Mutations in a nanobody against a DUF1902 domain-containing protein

The target is a DUF1902 domain-containing protein: MYKVYFEVRDHDGKAYAIIAAFVGDDRVDTITRLAHGYEVPLPIQCIPDIVRMLAEHNIAVYQVIRYAKLNQSWPSPDSH

The starting nanobody, numbered sequentially, is: EVQLVESGGGLVQPGRSLTLSCAASGFTISSYGMGWYRQAPGKQRELVAAIGGKYTLYADSVKGRFTISRDNAKNSIYLQMNSLRPEDTALYYCAARRLVGSDLEQYWGQGTQVTVSS

Folding the sequences together gives this model.
């Protein structure tokens, strides 16, 4: 799990909705709106798919930044 | 067993309407991001519409013509497709996604064919 920043211009909420569709309703509260985009914890394999969907919706992506791993990126969920 | 089963596809003339259904079993859709995707021959699969608790999303090419809805009591999502065009011809898939810990949990149906032709 990595903290990922998407620098986008999201006047109508499409970029938010694309990211929300990937993380699911349980995790939408992990999406942080910043001045020029969104920051969200993601598995690395989600990044290319989100970028593709943003492009397909004609959303300009100015940067994609993957930060260092989050402290809890190894543990599985406690519940089965 | 986890399943997503699409239905409602068919051959229709341009300008007509269809309603697609996707019934989920083996899991409850309420916590998932649900969506409809389509794939035409020779093209990549594309998102058509998505729905969650606080959002709906449409591809620009279908906005105003298609409507996604969710019925948690029936554990199903639907796609109302109005004013169908030949370019809407594709195999339509239902999908469910959520993150569980560090993992993407993702389920796909087998698809239902929509053909729009005169």
């Amino acid at each position: 799990m990595y903290k990922v920043y998407f620098e986008v211009r999201d006047h109508d909420g499409k970029a938010y909705a694309i990211i929300a569709a990937f993380v699911g309703d349980d995790r939408v509260d992990t999406i942080t709106r910043l001045a020029h985009g969104y920051e969200v914890p993601l598995p690395i394999q989600c990044i290319p798919d989100i970028v593709r969907m943003l492009a397909e919706h004609n959303i300009a992506v100015y940067q994609v930044i993957r930060y260092a791993k989050l402290n809890q990126s190894w543990p599985s969920p406690d519940s089965h | 067993e986890v399943q997503l089963v699409e239905s409602g596809g068919g051959l229709v003339q341009p300008g007509r309407s269809l309603t697609l259904s996707c019934a989920a079993s083996g899991f409850t859709i309420s916590s998932y991001g649900m969506g409809w995707y389509r794939q035409a021959p020779g093209k990549q699969r594309e998102l058509v519409a998505a729905i969650g608790g606080k959002y709906t999303l449409y591809a620009d090419s279908v906005k105003g013509r298609f409507t996604i809805s969710r019925d948690n009591a029936k554990n199903s999502i639907y796609l109302q497709m109005n004013s169908l065009r030949p370019e809407d011809t594709a195999l339509y898939y239902c999908a469910a996604r959520r993150l569980v810990g560090s993992d993407l949990e993702q389920y796909w149906g087998q698809g239902t064919q929509v053909t729009v032709s005169s």

All structures and outcomes here come from prediction, and none from measurement.

The first variant, S30G/Y58W, changes the binder's Ser30 in CDR1 and Tyr58 in CDR2, which only graze target Asp25 and His57, respectively. Computed binding is about the same, so the starting design remains the parent. Trp58 makes a backbone hydrogen bond to His57, but neither side chain seems to matter much.

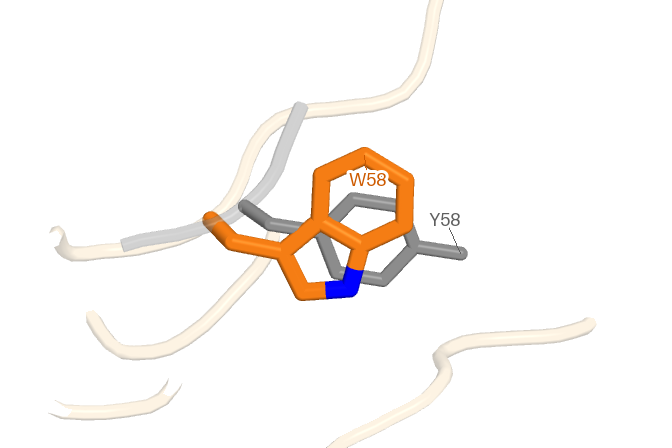
Y58W, with the old side chain gray and the new orange; target residues, blue in other close-ups, are too distant to appear. Here and below, any dashes link polar atoms that lie close in one sampled model; the text goes by what most predictions agree on, which may be fewer bonds.

Y55V replaces a CDR2 ring that lies against Ala17, Ala20 and Ala21 of a target helix. Predicted affinity falls. The variant has no reliable pose, but valine is plausibly too short to cover these small side chains as tyrosine does.

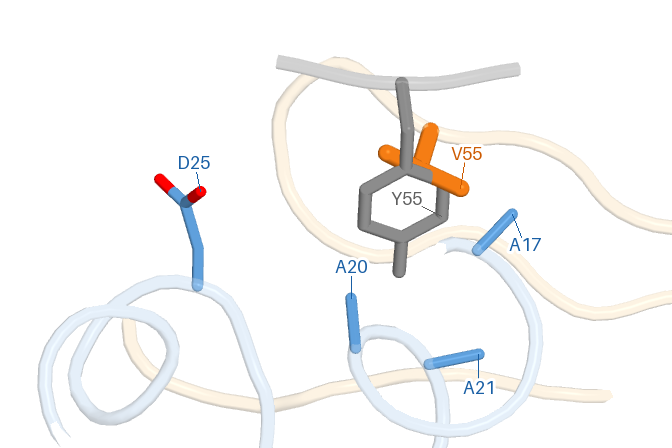
Y55V beside target Ala17, Ala20, Ala21 and Asp25.

Y55Q/A59N exchanges the same ring, along with binder Ala59, which brushes target His57. The variant underperforms in silico and cannot be placed with confidence. Uncovering the alanines may be the cost, although Asn59 could share the blame.

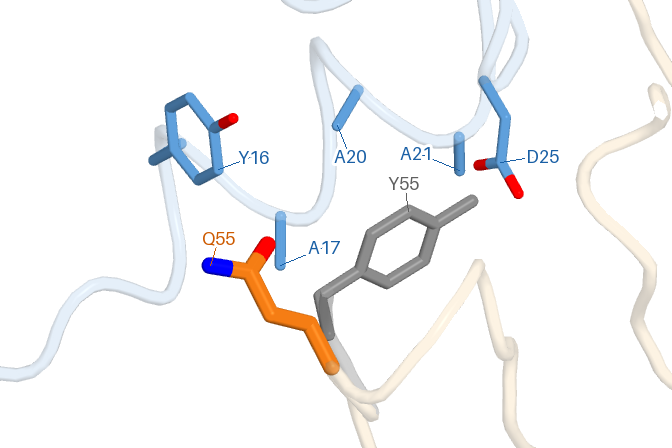
Y55Q overlaid on the parent's pose, near target Ala17, Ala20 and Ala21.

L99F alters a CDR3 leucine that nestles among target Val23, Arg27 and Pro43 and pairs its backbone with that of Val23. Computed binding goes down. No dependable pose emerges; perhaps the rigid ring cannot fit without disturbing that backbone hydrogen bond.

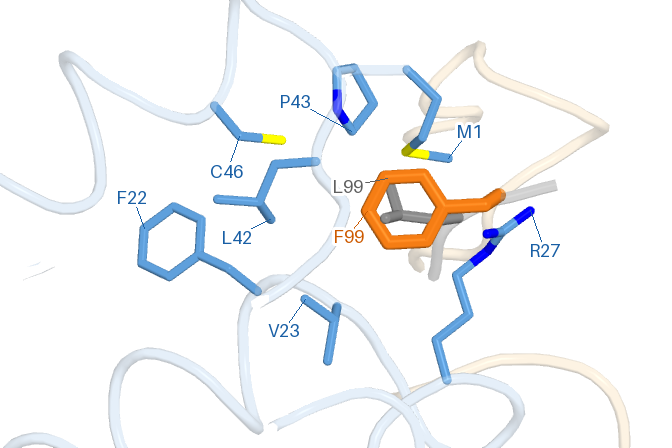
L99F among target Val23, Arg27 and Pro43.

G52V/Y55E changes binder Gly52, at the edge of target Asp25, and the tyrosine over the alanine patch. Predicted affinity holds level, and the parent stays. Glu55 finds no steady contact and binder Arg70 loses its salt bridge to Asp25, but Val52 settles against target Ala20, Ala21, Gly24 and Asp25. This packing may compensate for the missing ring.

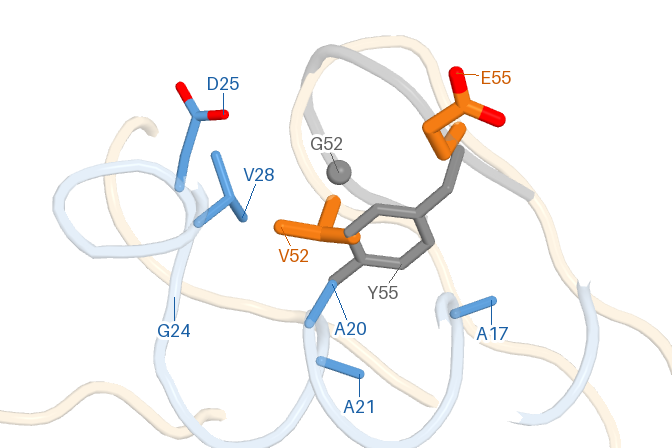
G52V/Y55E near target Ala17, Ala20, Ala21, Gly24 and Asp25.

S31N replaces a CDR1 serine whose backbone hydrogen-bonds to that of target Asp25. Computed binding is essentially unchanged, and the mutation is not kept. Asn31 retains the bond, and both it and binder Arg98 rest against target Asp26, apparently to little effect.

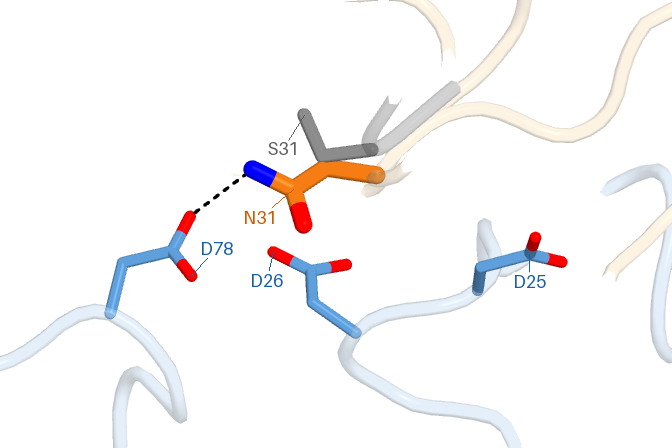
S31N beside target Asp25, Asp26 and Asp78.

G53W/L99D changes binder Gly53, whose backbone bonds to target Asp25, and the leucine lodged against target Val23, Arg27 and Pro43. The pair is expected to hurt and yields no trustworthy pose. Tryptophan could crowd CDR2, or aspartate could be costly to bury in a largely nonpolar spot.

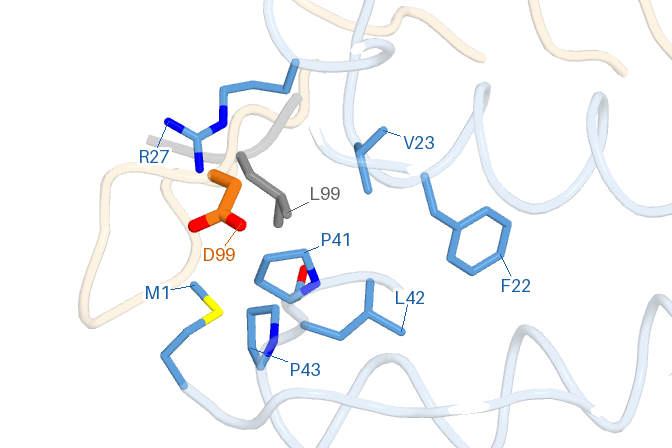
L99D among target Val23, Arg27 and Pro43.

In Y32A/L104I, the old CDR1 tyrosine skims target Asp25, while the old CDR3 leucine leans on target Cys46. This is a poorer predicted binder, with no settled pose. The tyrosine may support its loop, or isoleucine's branching may fit badly; the two effects cannot be separated.

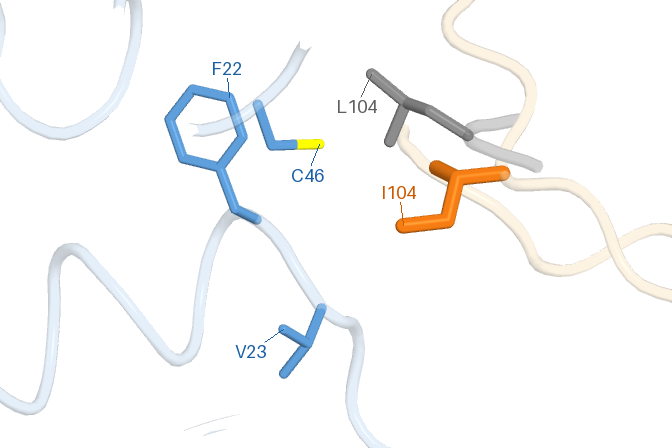
L104I overlaid on the parent's pose, near target Phe22, Val23 and Cys46.

Y58N/S102D changes two lightly engaged binder residues, Tyr58 near target His57 and CDR3's Ser102 near target Met1 and Pro43. Predicted affinity rises, and this becomes the parent. Asp102 lies against target Met1 and Ser73, hydrogen-bonding to Ser73 and the Trp74 backbone. Binder Val100 gains contact with target Ser76, while binder Leu57 leaves Ala17. Since Asn58 only grazes target Lys14, the carboxylate's hydrogen bonds are the likelier cause, though neither mutation is tested alone.

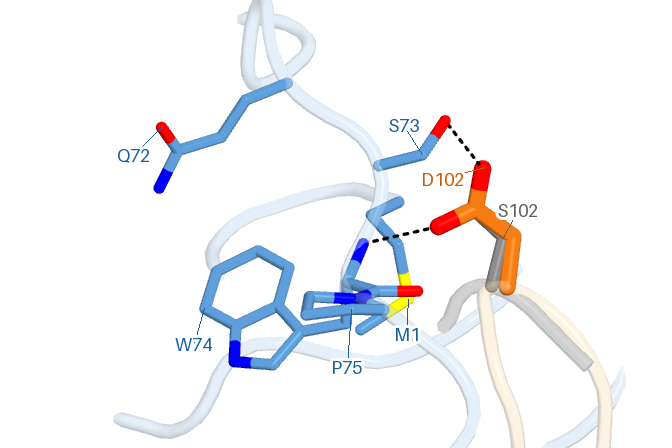
S102D beside target Met1, Ser73 and Trp74.

G33W/I51W puts tryptophans at binder Gly33 and Ile51. Both old residues make slight contact with target Ala21, and the glycine also with Gly24 and Asp25. Computed binding goes down sharply, leaving no credible pose. Two indoles probably overfill the space or distort the bases of CDR1 and CDR2.

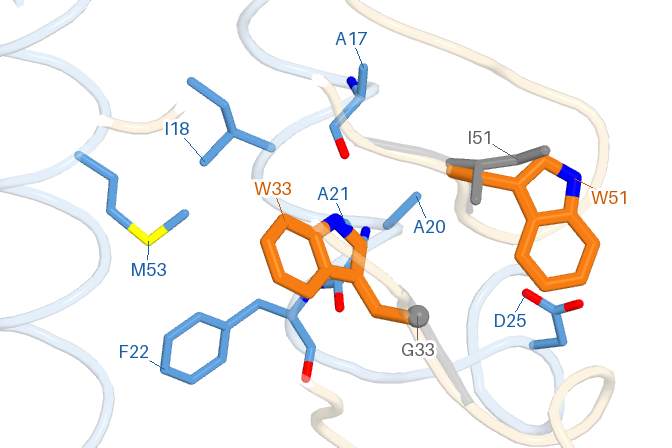
G33W/I51W overlaid on the parent's pose, near target Ala21, Phe22 and Asp25.

R97L/L104W replaces two CDR3 residues that press on target Phe22, with Leu104 also reaching Cys46. The variant underperforms badly in silico, and its placement is uncertain. The fit around Phe22 may depend on shape more than on added hydrophobicity.

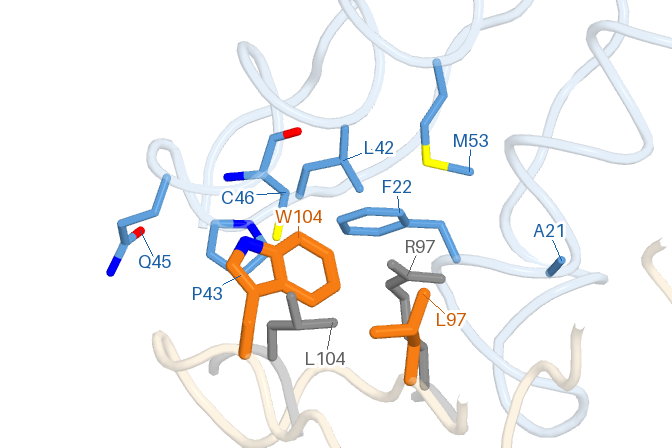
R97L/L104W overlaid on the parent's pose, near target Phe22 and Cys46.

V100S swaps the CDR3 valine resting on target Ser76 for a small polar residue. Predicted affinity falls steeply. Without a reliable pose the reason is tentative, but the branched valine may both provide packing and restrain the loop.

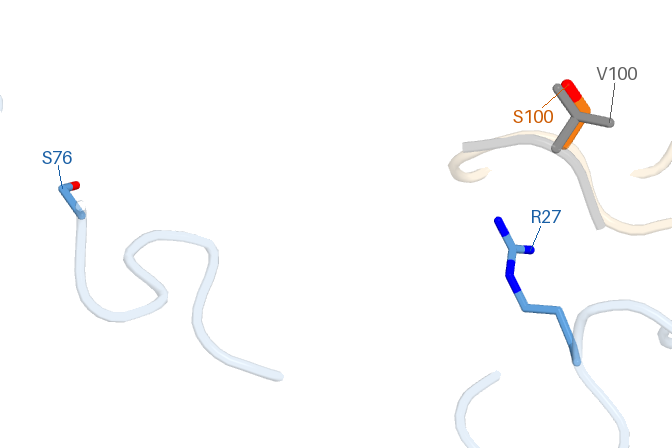
V100S beside target Arg27 and Ser76.

G52M adds a long side chain where CDR2 just meets target Ala20, Ala21 and Asp25. The result is a much poorer predicted binder that cannot be confidently placed. Valine is tolerated here alongside Y55E, so the space may admit a short side chain, perhaps only once Tyr55 is gone.

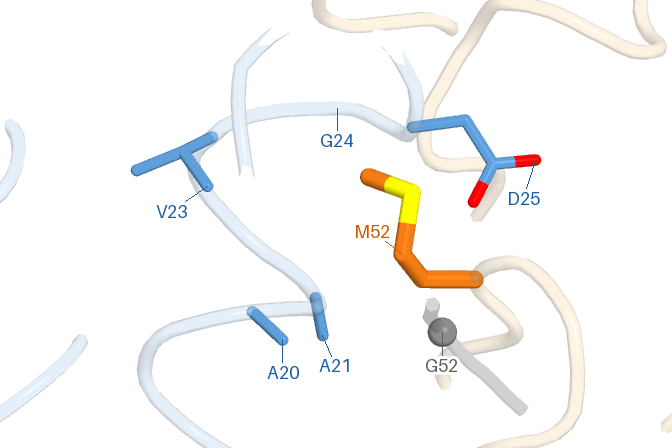
G52M near target Ala20, Ala21 and Asp25.

G101R replaces the CDR3 glycine whose backbone hydrogen-bonds to target Arg27. It is expected to hurt severely, and no clear pose results. Placing one arginine near another may cause repulsion, and the turn may need glycine's flexibility.

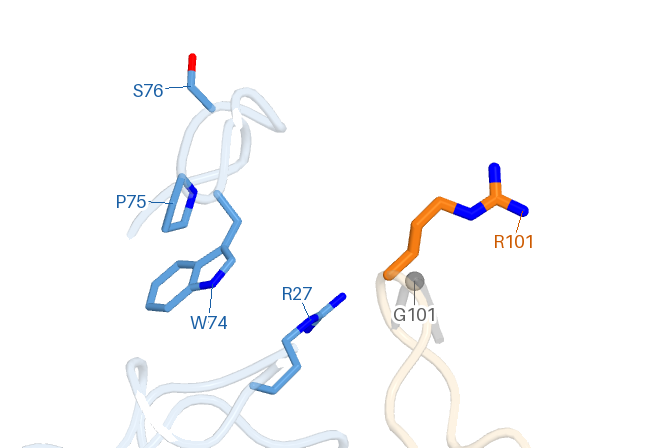
G101R near target Arg27, Trp74, Pro75 and Ser76.

A59L enlarges the CDR2 alanine that brushes target His57. Computed binding goes up, and the mutation is carried forward. Leu59 sits against His57, which now packs with binder Leu57 instead of Leu47, while framework Tyr37 meets target Met53. The longer nonpolar side chain probably fills space beside this helix that alanine leaves open.

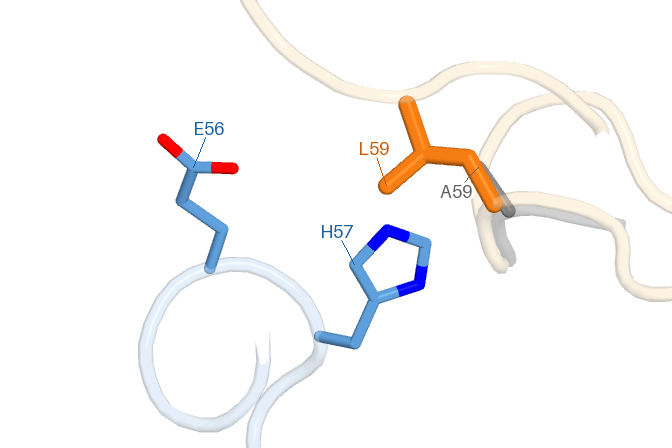
A59L beside target Glu56 and His57.

R97Q changes the CDR3 arginine lying against target Phe22. Predicted affinity falls a long way. Yet Gln97 contacts Ala21 and Phe22 and hydrogen-bonds to the Ala21 backbone, and gains elsewhere include a salt bridge from binder Arg98 to target Asp26. The contacts do not explain the loss, though arginine's charge could favor the aromatic ring.

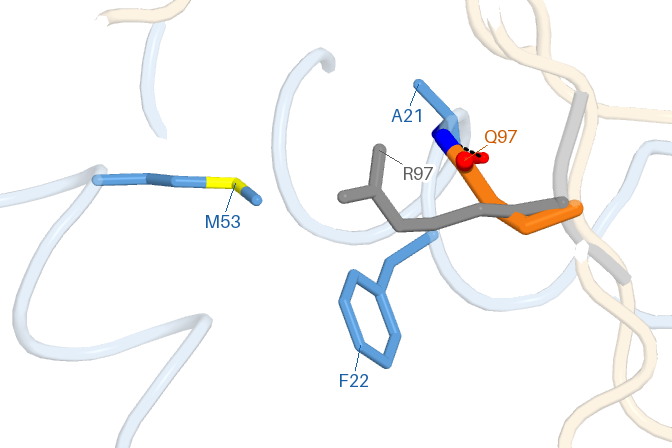
R97Q near target Ala21, Phe22 and Met53.

S31H/N58Y replaces the binder serine paired with the backbone of target Asp25 and restores tyrosine where Asn58 skims target Lys14 and His57. The variant outperforms in silico and becomes the parent. His31 keeps the backbone bond, packs against target Asp26 and hydrogen-bonds to it, while Tyr58 remains peripheral. That extra bond, which Asn31 lacks, is a plausible cause, although S31H is not tested alone.

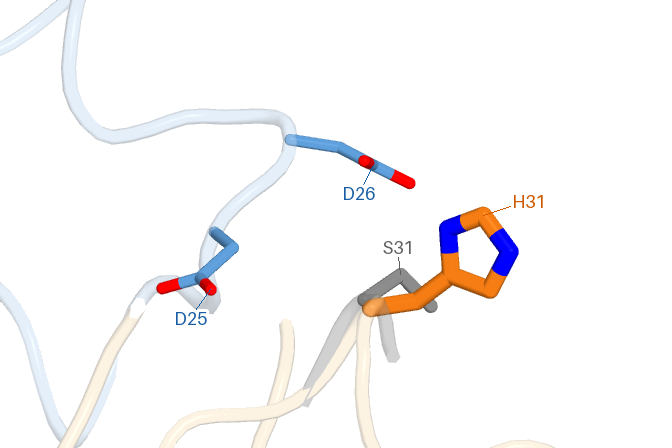
S31H beside target Asp25 and Asp26.

L59V/V100I shortens the binder leucine on target His57 and lengthens Val100, which in this parent only grazes target Arg27. Computed binding goes down markedly. Both new residues keep those contacts, but framework hydrogen bonds disappear, from Arg45 to target Arg52 and from Asp60 to target Asn58. The framework may sit differently, and either mutation could be responsible.

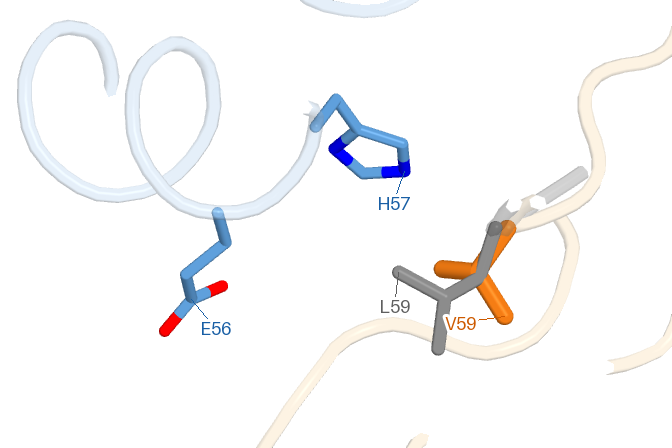
L59V beside target Glu56 and His57.

R98K/D102G changes binder Arg98, now only lightly touching target Phe22, Val23, Gly24 and Asp26, and Asp102, which rests on target Met1. This is a far poorer predicted binder. Lys98 keeps similar slight contacts, but Gly102 scarcely reaches Met1, and binder Gly101 loses its bond to target Arg27. Consecutive glycines may loosen CDR3, though the lysine could also contribute.

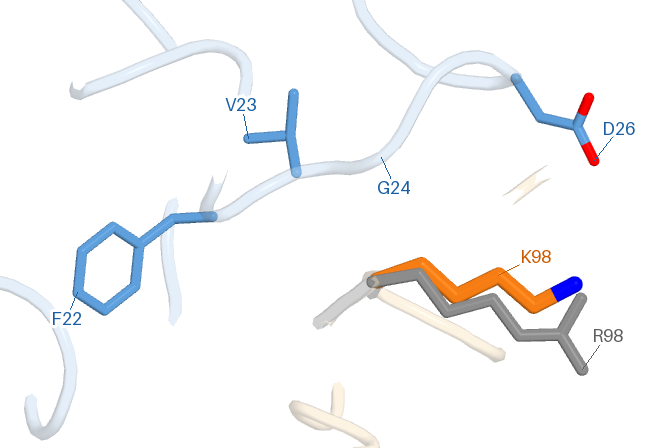
R98K near target Phe22, Val23, Gly24 and Asp26.

The best design carries S31H/A59L/S102D, with position 58 back at tyrosine. It is a far better predicted binder than the start, and its interface is modelled with confidence: EVQLVESGGGLVQPGRSLTLSCAASGFTISHYGMGWYRQAPGKQRELVAAIGGKYTLYLDSVKGRFTISRDNAKNSIYLQMNSLRPEDTALYYCAARRLVGDDLEQYWGQGTQVTVSS

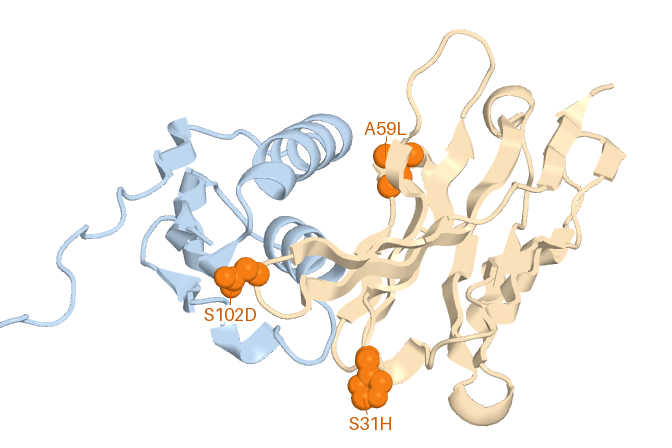
The final complex, with the target pale blue, the binder pale orange and side chains that differ from the start as orange spheres.

Against this target, the predictions favor a closely fitted CDR3: Arg97 and Leu104 on target Phe22, Leu99 among Val23, Arg27 and Pro43, valine at 100, and Gly101 bonding through its backbone to Arg27. They also favor binder Leu59 against target His57, and cover for the target's helical alanines, supplied by Tyr55 or possibly by Val52 in its absence. Among polar residues, they appear to favor His31 beside target Asp25 and Asp26 and Asp102 beside target Met1, although each enters with a second mutation.

The predictions disfavor bulky replacements for binder glycines 52 and 101, and possibly 33 and 53, which change only in pairs. They also disfavor phenylalanine at 99, serine at 100 and glutamine at 97. Binder positions 30 and 58 look tolerant, but elsewhere even conservative changes can lower predicted affinity, and extra contacts alone do not ensure that it rises.